Client: An arginine on one of the target's helices sits among two glutamates, a phenylalanine and another arginine, all from an antibody Fv. The target is a DUF7662 domain-containing protein from Streptosporangiales.

Target sequence: MVRREQYERLERHLRSDGRQRIEMTFAEVSAVIGAALPRSAFDYQAWWATDSKHTQAVWLNAGFQARPNLTAQRATFTKTADG

Starting Fv: VH: EVQLVESGGGLVQPGGSLRLSCAASGFPLSLRFMNWVRQAPGKGLEWVGEIEPKALGSTTHYAESVKGRFTISRDDSKNSLYLQMNSLKTEDTAVYYCARRPRSLEPDESPEYVLGPWGQGTTVTVSS VL: DIVMTQTPLSLSVTPGQPASISCKSSQSLLDEYGFTFLNWVLQKPGQSPQRLIYEISKRDSGVPDRFSGSGSGTDFTLKISRVEAEDVGVYYCMQSLEYWTFGQGTKLEIK

This is the structural model for those sequences.
């Protein structure tokens, strides 16, 4: 459904932002990606959990951890601590 | 507390129409995938249709058996879900439930599961 | 359409004994992100359905740990380690990958 190159748009968005903490609604994430988020993004917190083997986890490449609020349909991207 | 209360069931002739309501409390319907499910007397559960969250455009989907005859809608100001049933057939006789799409529990979200995602149901009888 | 097939359709169990219900799907319920959209639902006599288990094996809040789910891909099992009188009802497996499809149901009775 969503292609790797579409997820890469989110990676570039996060990388270029500069803030340590970025809040986005699921709708805003979809707008950046240019596609609807899959059903699993709405159903499972683990979809947003860190695991670099999944194509959607581009926020890790940009240096962020993602934490969803499934009720509010929002994701918080927080820069990983490395110093 | 999360509640879903169906209403609007009754006795109707074949070819007739009926509108079911599902009143929700404890959560905004516009944030959830909401579903209608029915159960004919003595039979198993059958999915009828779904409406997507407002953020996804409130798009609707239907089982083939009801497509073109049933319409799902939502009124955000009343926090209510509706099922408009037209051209009713005897095989539409069932108890109708509204239900939220299953998802994982969030860390701070215990009441939603305790109250369950299903309403009590409303009975529709289609007979001549 | 994804077809869900349950076996057995009826079980009669002595209290305190285990019960096992099998569910097979006509196609994999695994999505491209590694989530399996398999749920178990219980309808007690005279009551509305209630969800017991999601994502194969994850129990909903308040579901006793004597209920366990397992499986992968297309083959799934619900087990009750020690059946109690309150467990009577009809158990449905349900896929939620492509809309919803229910199995035929398995009626659990106490003998």
């Amino acid at each position: 459904m969503v292609r790797r190159e579409q997820y890469e748009r989110l990676e570039r968005h996060l990388r270029s932002d500069g803030r340590q903490r970025i809040e986005m609604t699921f709708a805003e994430v979809s707008a950046v990606i240019g596609a609807a988020l899959p059903r699993s993004a709405f159903d499972y917190q683990a979809w947003w959990a860190t695991d670099s083997k999944h194509t959607q986890a581009v926020w890790l490449n940009a240096g962020f951890q993602a934490r969803p609020n499934l009720t509010a349909q929002r994701a918080t991207f927080t820069k990983t601590a490395d110093g | 507390e999360v509640q879903l209360v169906e209403s609007g069931g009754g006795l109707v002739q074949p070819g007739g129409s009926l509108r079911l309501s599902c009143a929700a409390s404890g959560f905004p319907l516009s944030l959830r995938f909401m579903n209608w499910v029915r159960q004919a007397p003595g039979k198993g559960l059958e999915w009828v249709g779904e409406i997507e969250p407002k953020a996804l455009g409130s798009t609707t989907h239907y089982a083939e058996s009801v497509k073109g005859r049933f319409t799902i809608s939502r009124d955000d100001s009343k926090n209510s879900l509706y099922l408009q049933m037209n051209s009713l057939k005897t095989e539409d006789t069932a108890v109708y439930y509204c239900a939220r799409r299953p998802r994982s529990l969030e860390p701070d979200e215990s009441p939603e599961y305790v109250l369950g995602p299903w309403g009590q149901g409303t009975t529709v009888t289609v007979s001549s | 359409d994804i077809v869900m097939t349950q076996t057995p359709l009826s079980l009669s169990v002595t209290p305190g004994q285990p019960a096992s219900i099998s569910c097979k799907s006509s196609q994999s319920l695994l999505d491209e992100y590694g989530f399996t959209f398999l749920n178990w639902v219980l309808q007690k006599p005279g009551q509305s359905p209630q969800r017991l288990i999601y994502e194969i094996s994850k129990r909903d809040s308040g579901v006793p740990d004597r209920f366990s789910g397992s499986g992968s891909g297309t083959d799934f099992t619900l087990k009750i380690s020690r059946v109690e009188a309150e467990d009577v009802g009809v158990y449905y497996c349900m896929q939620s990958l492509e809309y919803w499809t229910f199995g035929q149901g398995t009626k659990l009775e106490i003998k």

How should I read the variants?

Consultant: Every structure and binding effect here comes from computation, not measurement. Numbering runs sequentially along each chain, without an antibody scheme, and that target arginine is R39. Each trial ranks one swap against the reference, the best design so far.

Client: Is light F35V tolerated without loss of affinity?

Consultant: No, predicted affinity falls. In CDR-L1, light F35 rests against target S40, Y44, A46 and W47. Valine is probably too short to cover that largely aromatic patch, but the variant cannot be placed reliably, so its contacts are unknown. The start remains the reference.

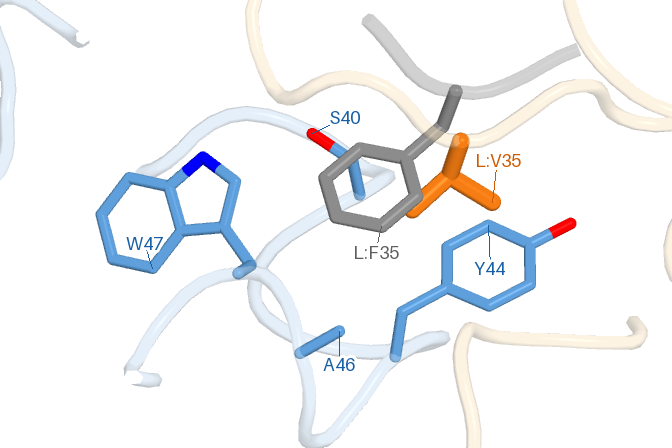
Light F35V overlaid on the earlier pose, with the old side chain gray, the new one orange, and target S40, Y44, A46 and W47 blue. Dashes in these pictures mark polar contacts in a single prediction; the text counts only contacts that most of the models share.

Client: Does heavy L56I bind more tightly or more loosely than the reference?

Consultant: More tightly, by prediction, so the swap is carried forward. Leucine and isoleucine at this CDR-H2 position both lie against target F42. Isoleucine branches nearer the backbone and may fit the ring better, though the unchanged contact does not itself explain the gain.

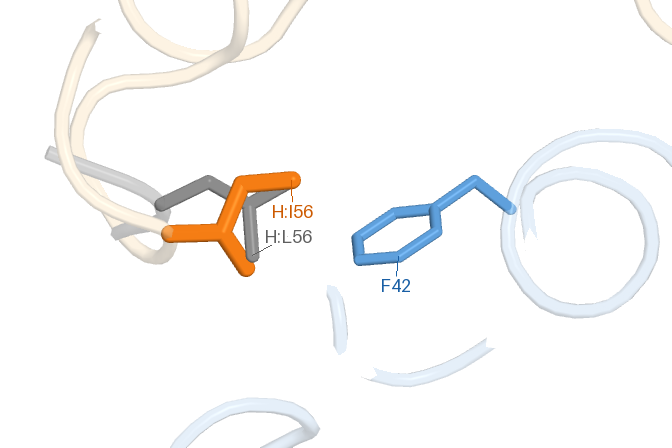
Heavy L56I beside target F42.

Client: After light F37Y, does binding go down?

Consultant: No, predicted binding goes up sharply, making this the new reference. Light F37 touches target S40 and Y44. Tyrosine keeps the ring against Y44 and hydrogen-bonds to target S40 and D43, suggesting that its hydroxyl suits the polar edge of this patch.

Elsewhere, heavy L31, P53 and A55 gain packing against target Q73, F42 and A27, respectively. Heavy S104 loses its hydrogen bond to the target Q45 backbone, and heavy E106 loses its contact with target N69 and its bond to the target L70 backbone.

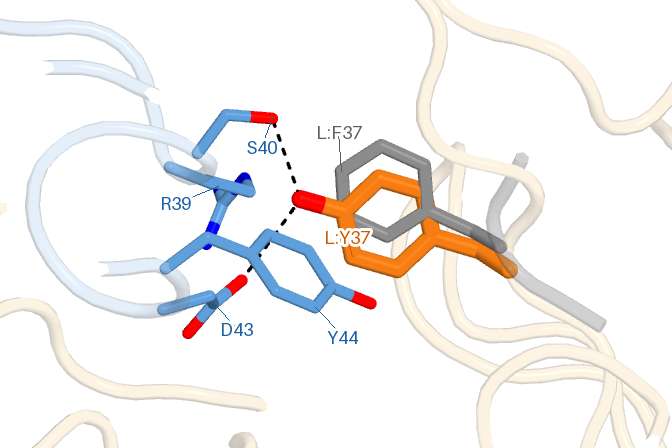
Light F37Y with target R39, S40, D43 and Y44.

Client: Can the Fv take light Y33D without losing affinity?

Consultant: No, the predicted loss is large. Light Y33 hydrogen-bonds to target Y7 and nestles against target P38, W47 and Q56. Aspartate bonds to target S40 and W47 instead, and keeps only the packing against W47. Those new bonds apparently cannot replace the ring's coverage and reach.

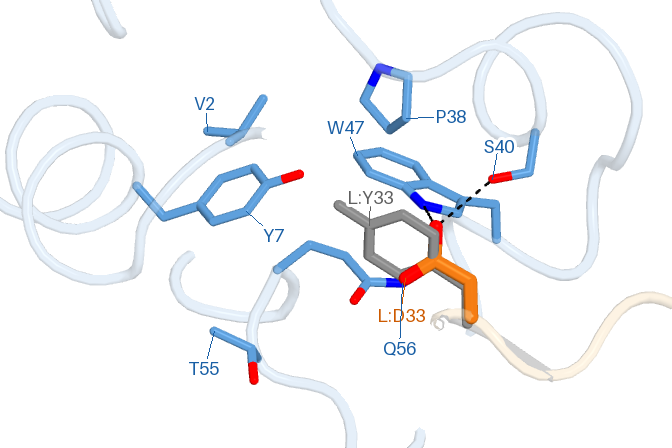
Light Y33D among target Y7, P38, S40, W47 and Q56.

Client: Is binding tighter or looser with heavy I56F?

Consultant: Much looser in the model, so isoleucine stays. In the current reference it touches target A36 and F42. Phenylalanine keeps both and reaches target S30, while heavy E106 picks up contacts with target N69 and L70. However, heavy P53 comes away from target F42, and heavy A55 from target A27. The bulkier ring may unseat its neighbours in the loop.

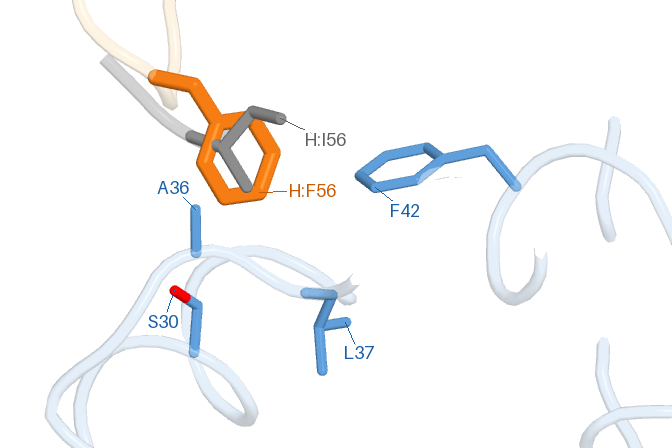
Heavy I56F with target S30, A36, L37 and F42.

Client: Does binding drop after heavy D108H?

Consultant: No, it is predicted to stay about level, and the reference is unchanged. Heavy D108, in CDR-H3, only grazes target Q45, and histidine finds no lasting partner. Heavy E106 gains contacts with target N69 and L70, while heavy S104 loses its packing against target Y44. Heavy position 108 seems too peripheral for this swap to matter much.

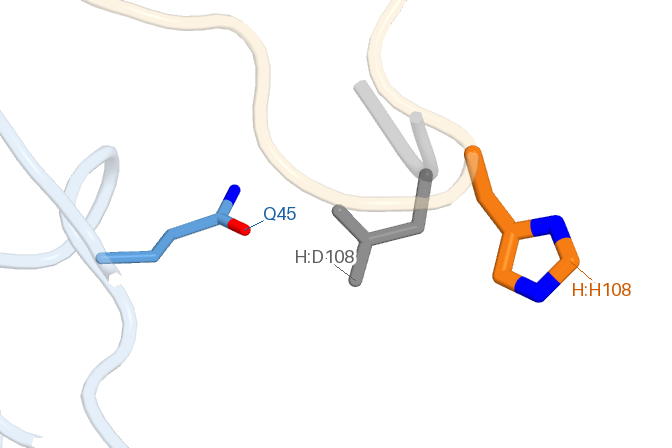
Heavy D108H near target Q45.

Client: Is affinity preserved with light Y33I?

Consultant: No, computed affinity falls steeply. Isoleucine touches target W47 and H54 but gives up tyrosine's bond to target Y7 and its packing against target P38 and Q56. Nearby, light E32 loses target M1, and light F35 loses target S40 and W47. Hydrophobicity alone appears insufficient here.

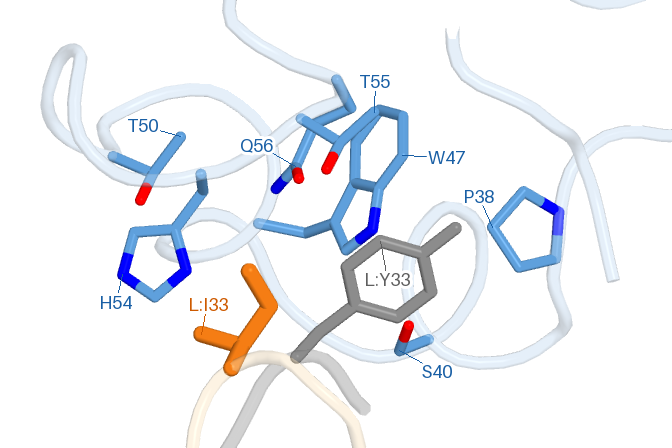
Light Y33I among target P38, W47, H54 and Q56.

Client: Does light Y33Q hold the target more tightly or more loosely?

Consultant: Far more loosely, the prediction says. Glutamine is fairly long and can form hydrogen bonds, yet of tyrosine's contacts it retains only target W47. With acidic, aliphatic and neutral polar replacements all far behind, the likely requirement is a broad ring tipped with a hydroxyl that reaches target Y7. Light Y33 stays.

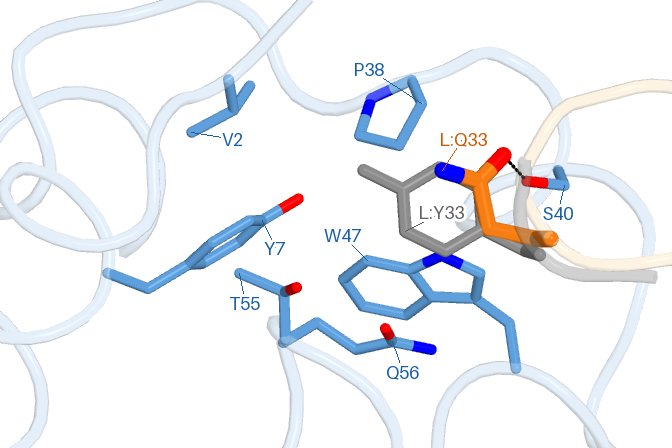
Light Y33Q among target Y7, P38, W47 and Q56.

Client: Does heavy P102S lower binding?

Consultant: No, modelled binding rises, and the swap joins the reference. Proline and serine both just brush target D43, and heavy E109 loses a hydrogen bond to target T71, so the contacts do not explain the gain. Removing proline's backbone constraint might let CDR-H3 settle more comfortably.

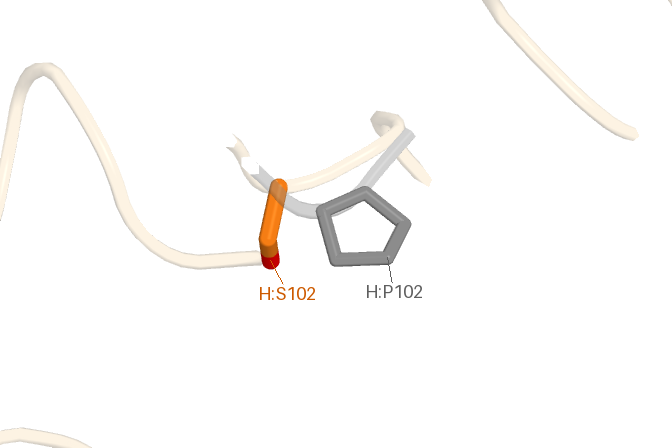
Heavy P102S, with no target residue close enough to be drawn.

Client: Is heavy R101Y tolerated?

Consultant: No, much of the predicted affinity is lost. Heavy R101 forms a salt bridge with target D43 and lies against target R39, despite their shared positive charge. Tyrosine removes that possible repulsion but is left merely skimming D43. The bridge and packing probably outweigh the cost of keeping two arginines close.

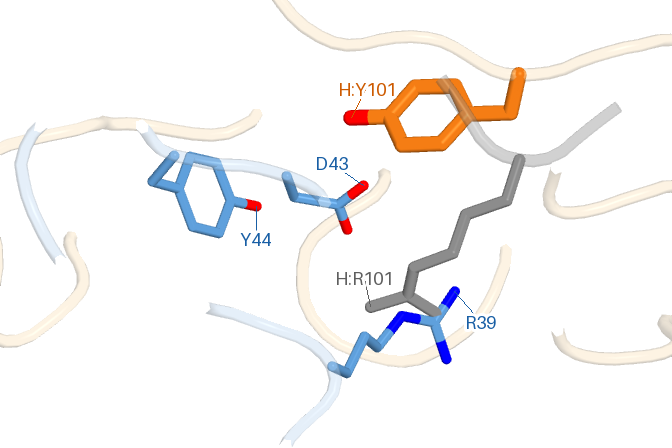
Heavy R101Y with target R39, D43 and Y44.

Client: Which way does heavy E50Q move binding, tighter or looser?

Consultant: Looser, as computed. Heavy E50 makes a salt bridge to target R39, whereas glutamine, similar in shape but neutral, holds no stable contact. Heavy E52 loses its own bridge to that arginine too, which suggests the two glutamates work as a pair. The reference keeps both.

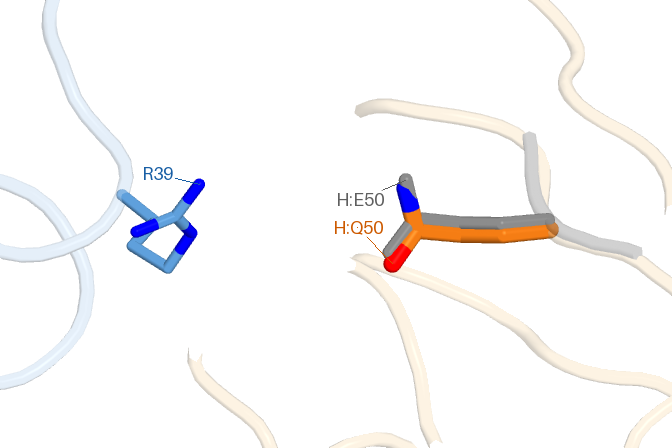
Heavy E50Q beside target R39.

Client: After heavy R103S, does binding go down?

Consultant: Yes, predicted binding goes down a long way. Heavy R103 stretches along target D43 and L70 and hydrogen-bonds to target T71. Serine reaches only D43, and heavy I56 also loses a contact it now has with target L37. Heavy R101 gains packing against target D43, and heavy S104 and E106 gain bonds to the target backbone, but these seem not to make up for the missing reach.

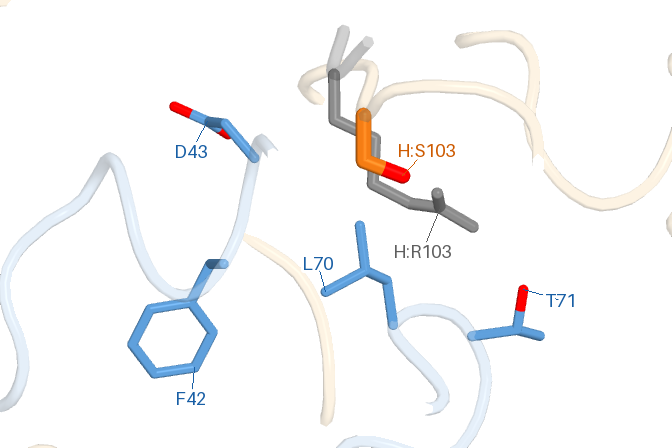
Heavy R103S with target F42, D43, L70 and T71.

Client: Is heavy L31N tolerated without loss of affinity?

Consultant: Yes, with expected affinity about unchanged. Either residue at this CDR-H1 position touches target Q73 and hydrogen-bonds to it through the antibody's backbone. Such a bond needs no particular side chain, which may explain the tolerance. The reference retains leucine.

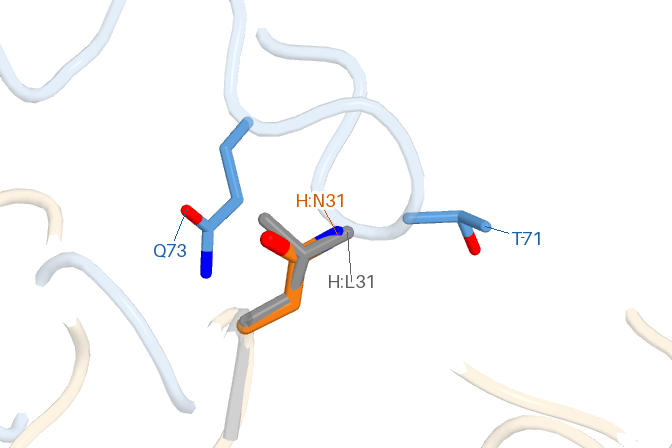
Heavy L31N near target T71 and Q73.

Client: Does light E55V bind more tightly or more loosely than the reference?

Consultant: Much more loosely, by prediction. Both side chains at this CDR-L2 position touch target Y44, and heavy S104 even gains a bond to the target D43 backbone, so the contacts leave the loss unexplained. Glutamate's charge or polarity may support the surrounding loops, but that is conjecture.

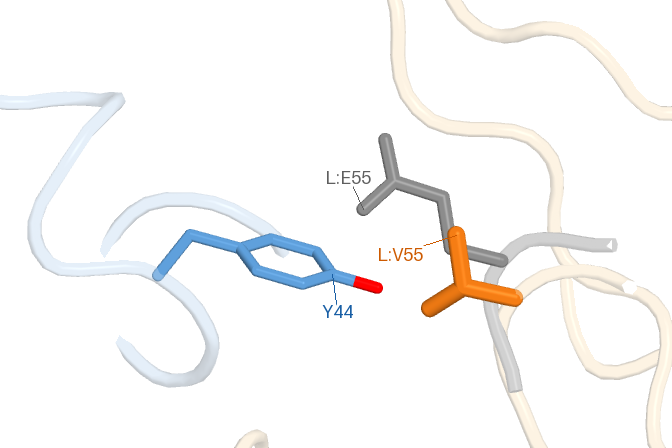
Light E55V beside target Y44.

Client: Does binding fall with heavy F33S?

Consultant: Yes, it falls heavily in the model. Heavy F33 presses against target R39 and F42, and an aromatic ring is a good partner for both arginine's flat charged group and another ring. Serine scarcely reaches R39 and misses F42, while heavy I56 loses target L37. The small side chain probably leaves a gap.

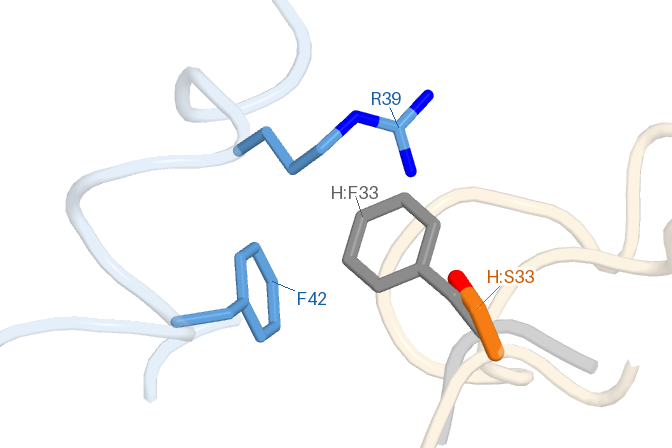
Heavy F33S with target R39 and F42.

Client: Can heavy A55R be accommodated at no cost in affinity?

Consultant: No, the predicted cost is large. The methyl group of heavy A55 tucks against target F26 and A27. A long, charged arginine plausibly crowds that nonpolar spot, although the variant has no dependable binding pose to confirm it. Alanine stays.

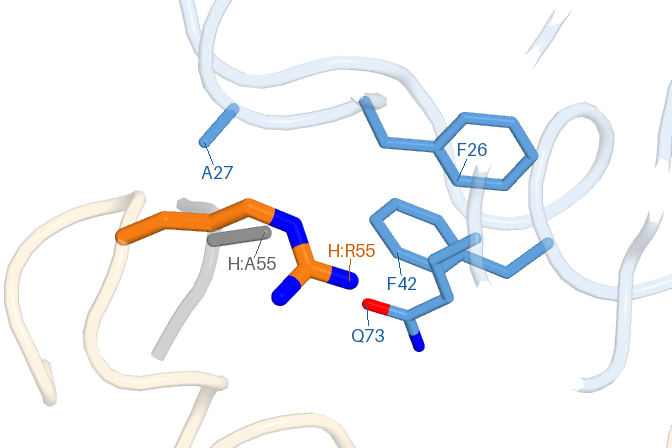
Heavy A55R overlaid on the earlier pose, with target F26, A27, F42 and Q73.

Client: Is the heavy R103T variant a tighter or a looser binder?

Consultant: It is predicted to be far looser. Like serine, threonine keeps target D43 but loses target L70 and T71. Heavy R101 again gains packing against D43, and heavy S104 adds bonds to the backbone of target D43 and Q45. Both short replacements point to a need for arginine's length and hydrogen-bonding tip, and perhaps its charge.

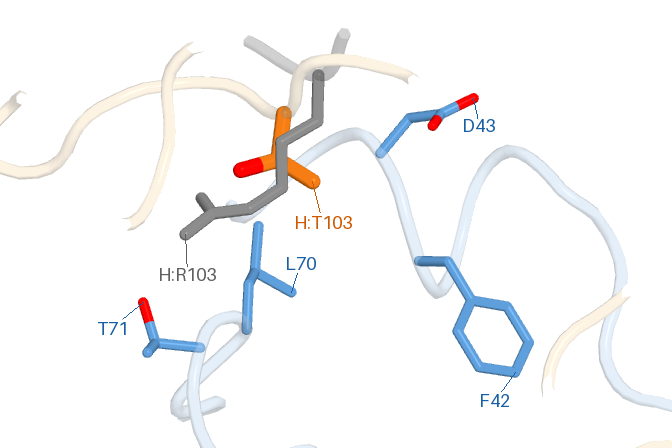
Heavy R103T with target F42, D43, L70 and T71.

Client: Does binding decline after heavy S104F?

Consultant: Yes, computed binding declines, so serine stays. Both residues make a backbone-to-backbone hydrogen bond with target D43 and rest against target Y44. The contacts offer no explanation, though a large ring may be awkward in this part of the loop.

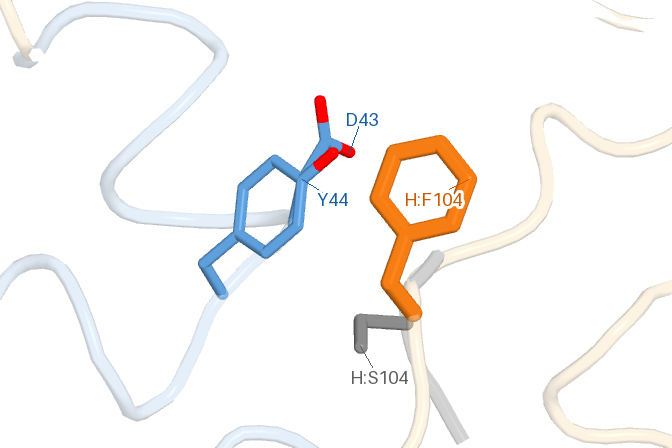
Heavy S104F beside target D43 and Y44.

Client: Which variant ranks highest overall?

Consultant: The one carrying heavy L56I, heavy P102S and light F37Y. Its predicted binding is far better than the start's, and its interface is modelled with confidence.

Final Fv: VH: EVQLVESGGGLVQPGGSLRLSCAASGFPLSLRFMNWVRQAPGKGLEWVGEIEPKAIGSTTHYAESVKGRFTISRDDSKNSLYLQMNSLKTEDTAVYYCARRSRSLEPDESPEYVLGPWGQGTTVTVSS VL: DIVMTQTPLSLSVTPGQPASISCKSSQSLLDEYGFTYLNWVLQKPGQSPQRLIYEISKRDSGVPDRFSGSGSGTDFTLKISRVEAEDVGVYYCMQSLEYWTFGQGTKLEIK

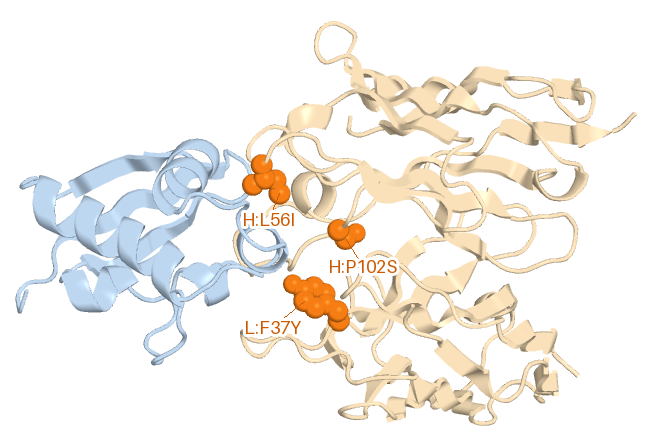
The whole final complex, with the target pale blue, the binder pale orange, and side chains that differ from the start as orange spheres.

Client: What does this target want from a binder?

Consultant: The predictions favor surrounding the target's stretch from P38 to W47 with aromatic rings and well-placed charges. On the light chain, that means Y33 reaching target Y7, F35 covering target Y44 and W47, and Y37 bonding to target S40 and D43. Light E55 is also strongly preferred to valine, for unclear reasons.

On the heavy chain, they favor acidic E50 and E52 at target R39, aromatic F33 against target R39 and F42, basic R101 at target D43, and long R103 extending to target L70 and T71. Small residues do better at heavy 55 and 104, isoleucine beats leucine and phenylalanine at heavy 56, and serine beats proline at heavy 102. Heavy 31 and 108 each tolerate the one alternative tried.

They weigh against removing the contacting rings, breaking the salt bridges, shortening heavy R103, or adding bulk at heavy 55, 56 or 104, even when new contacts appear elsewhere in exchange.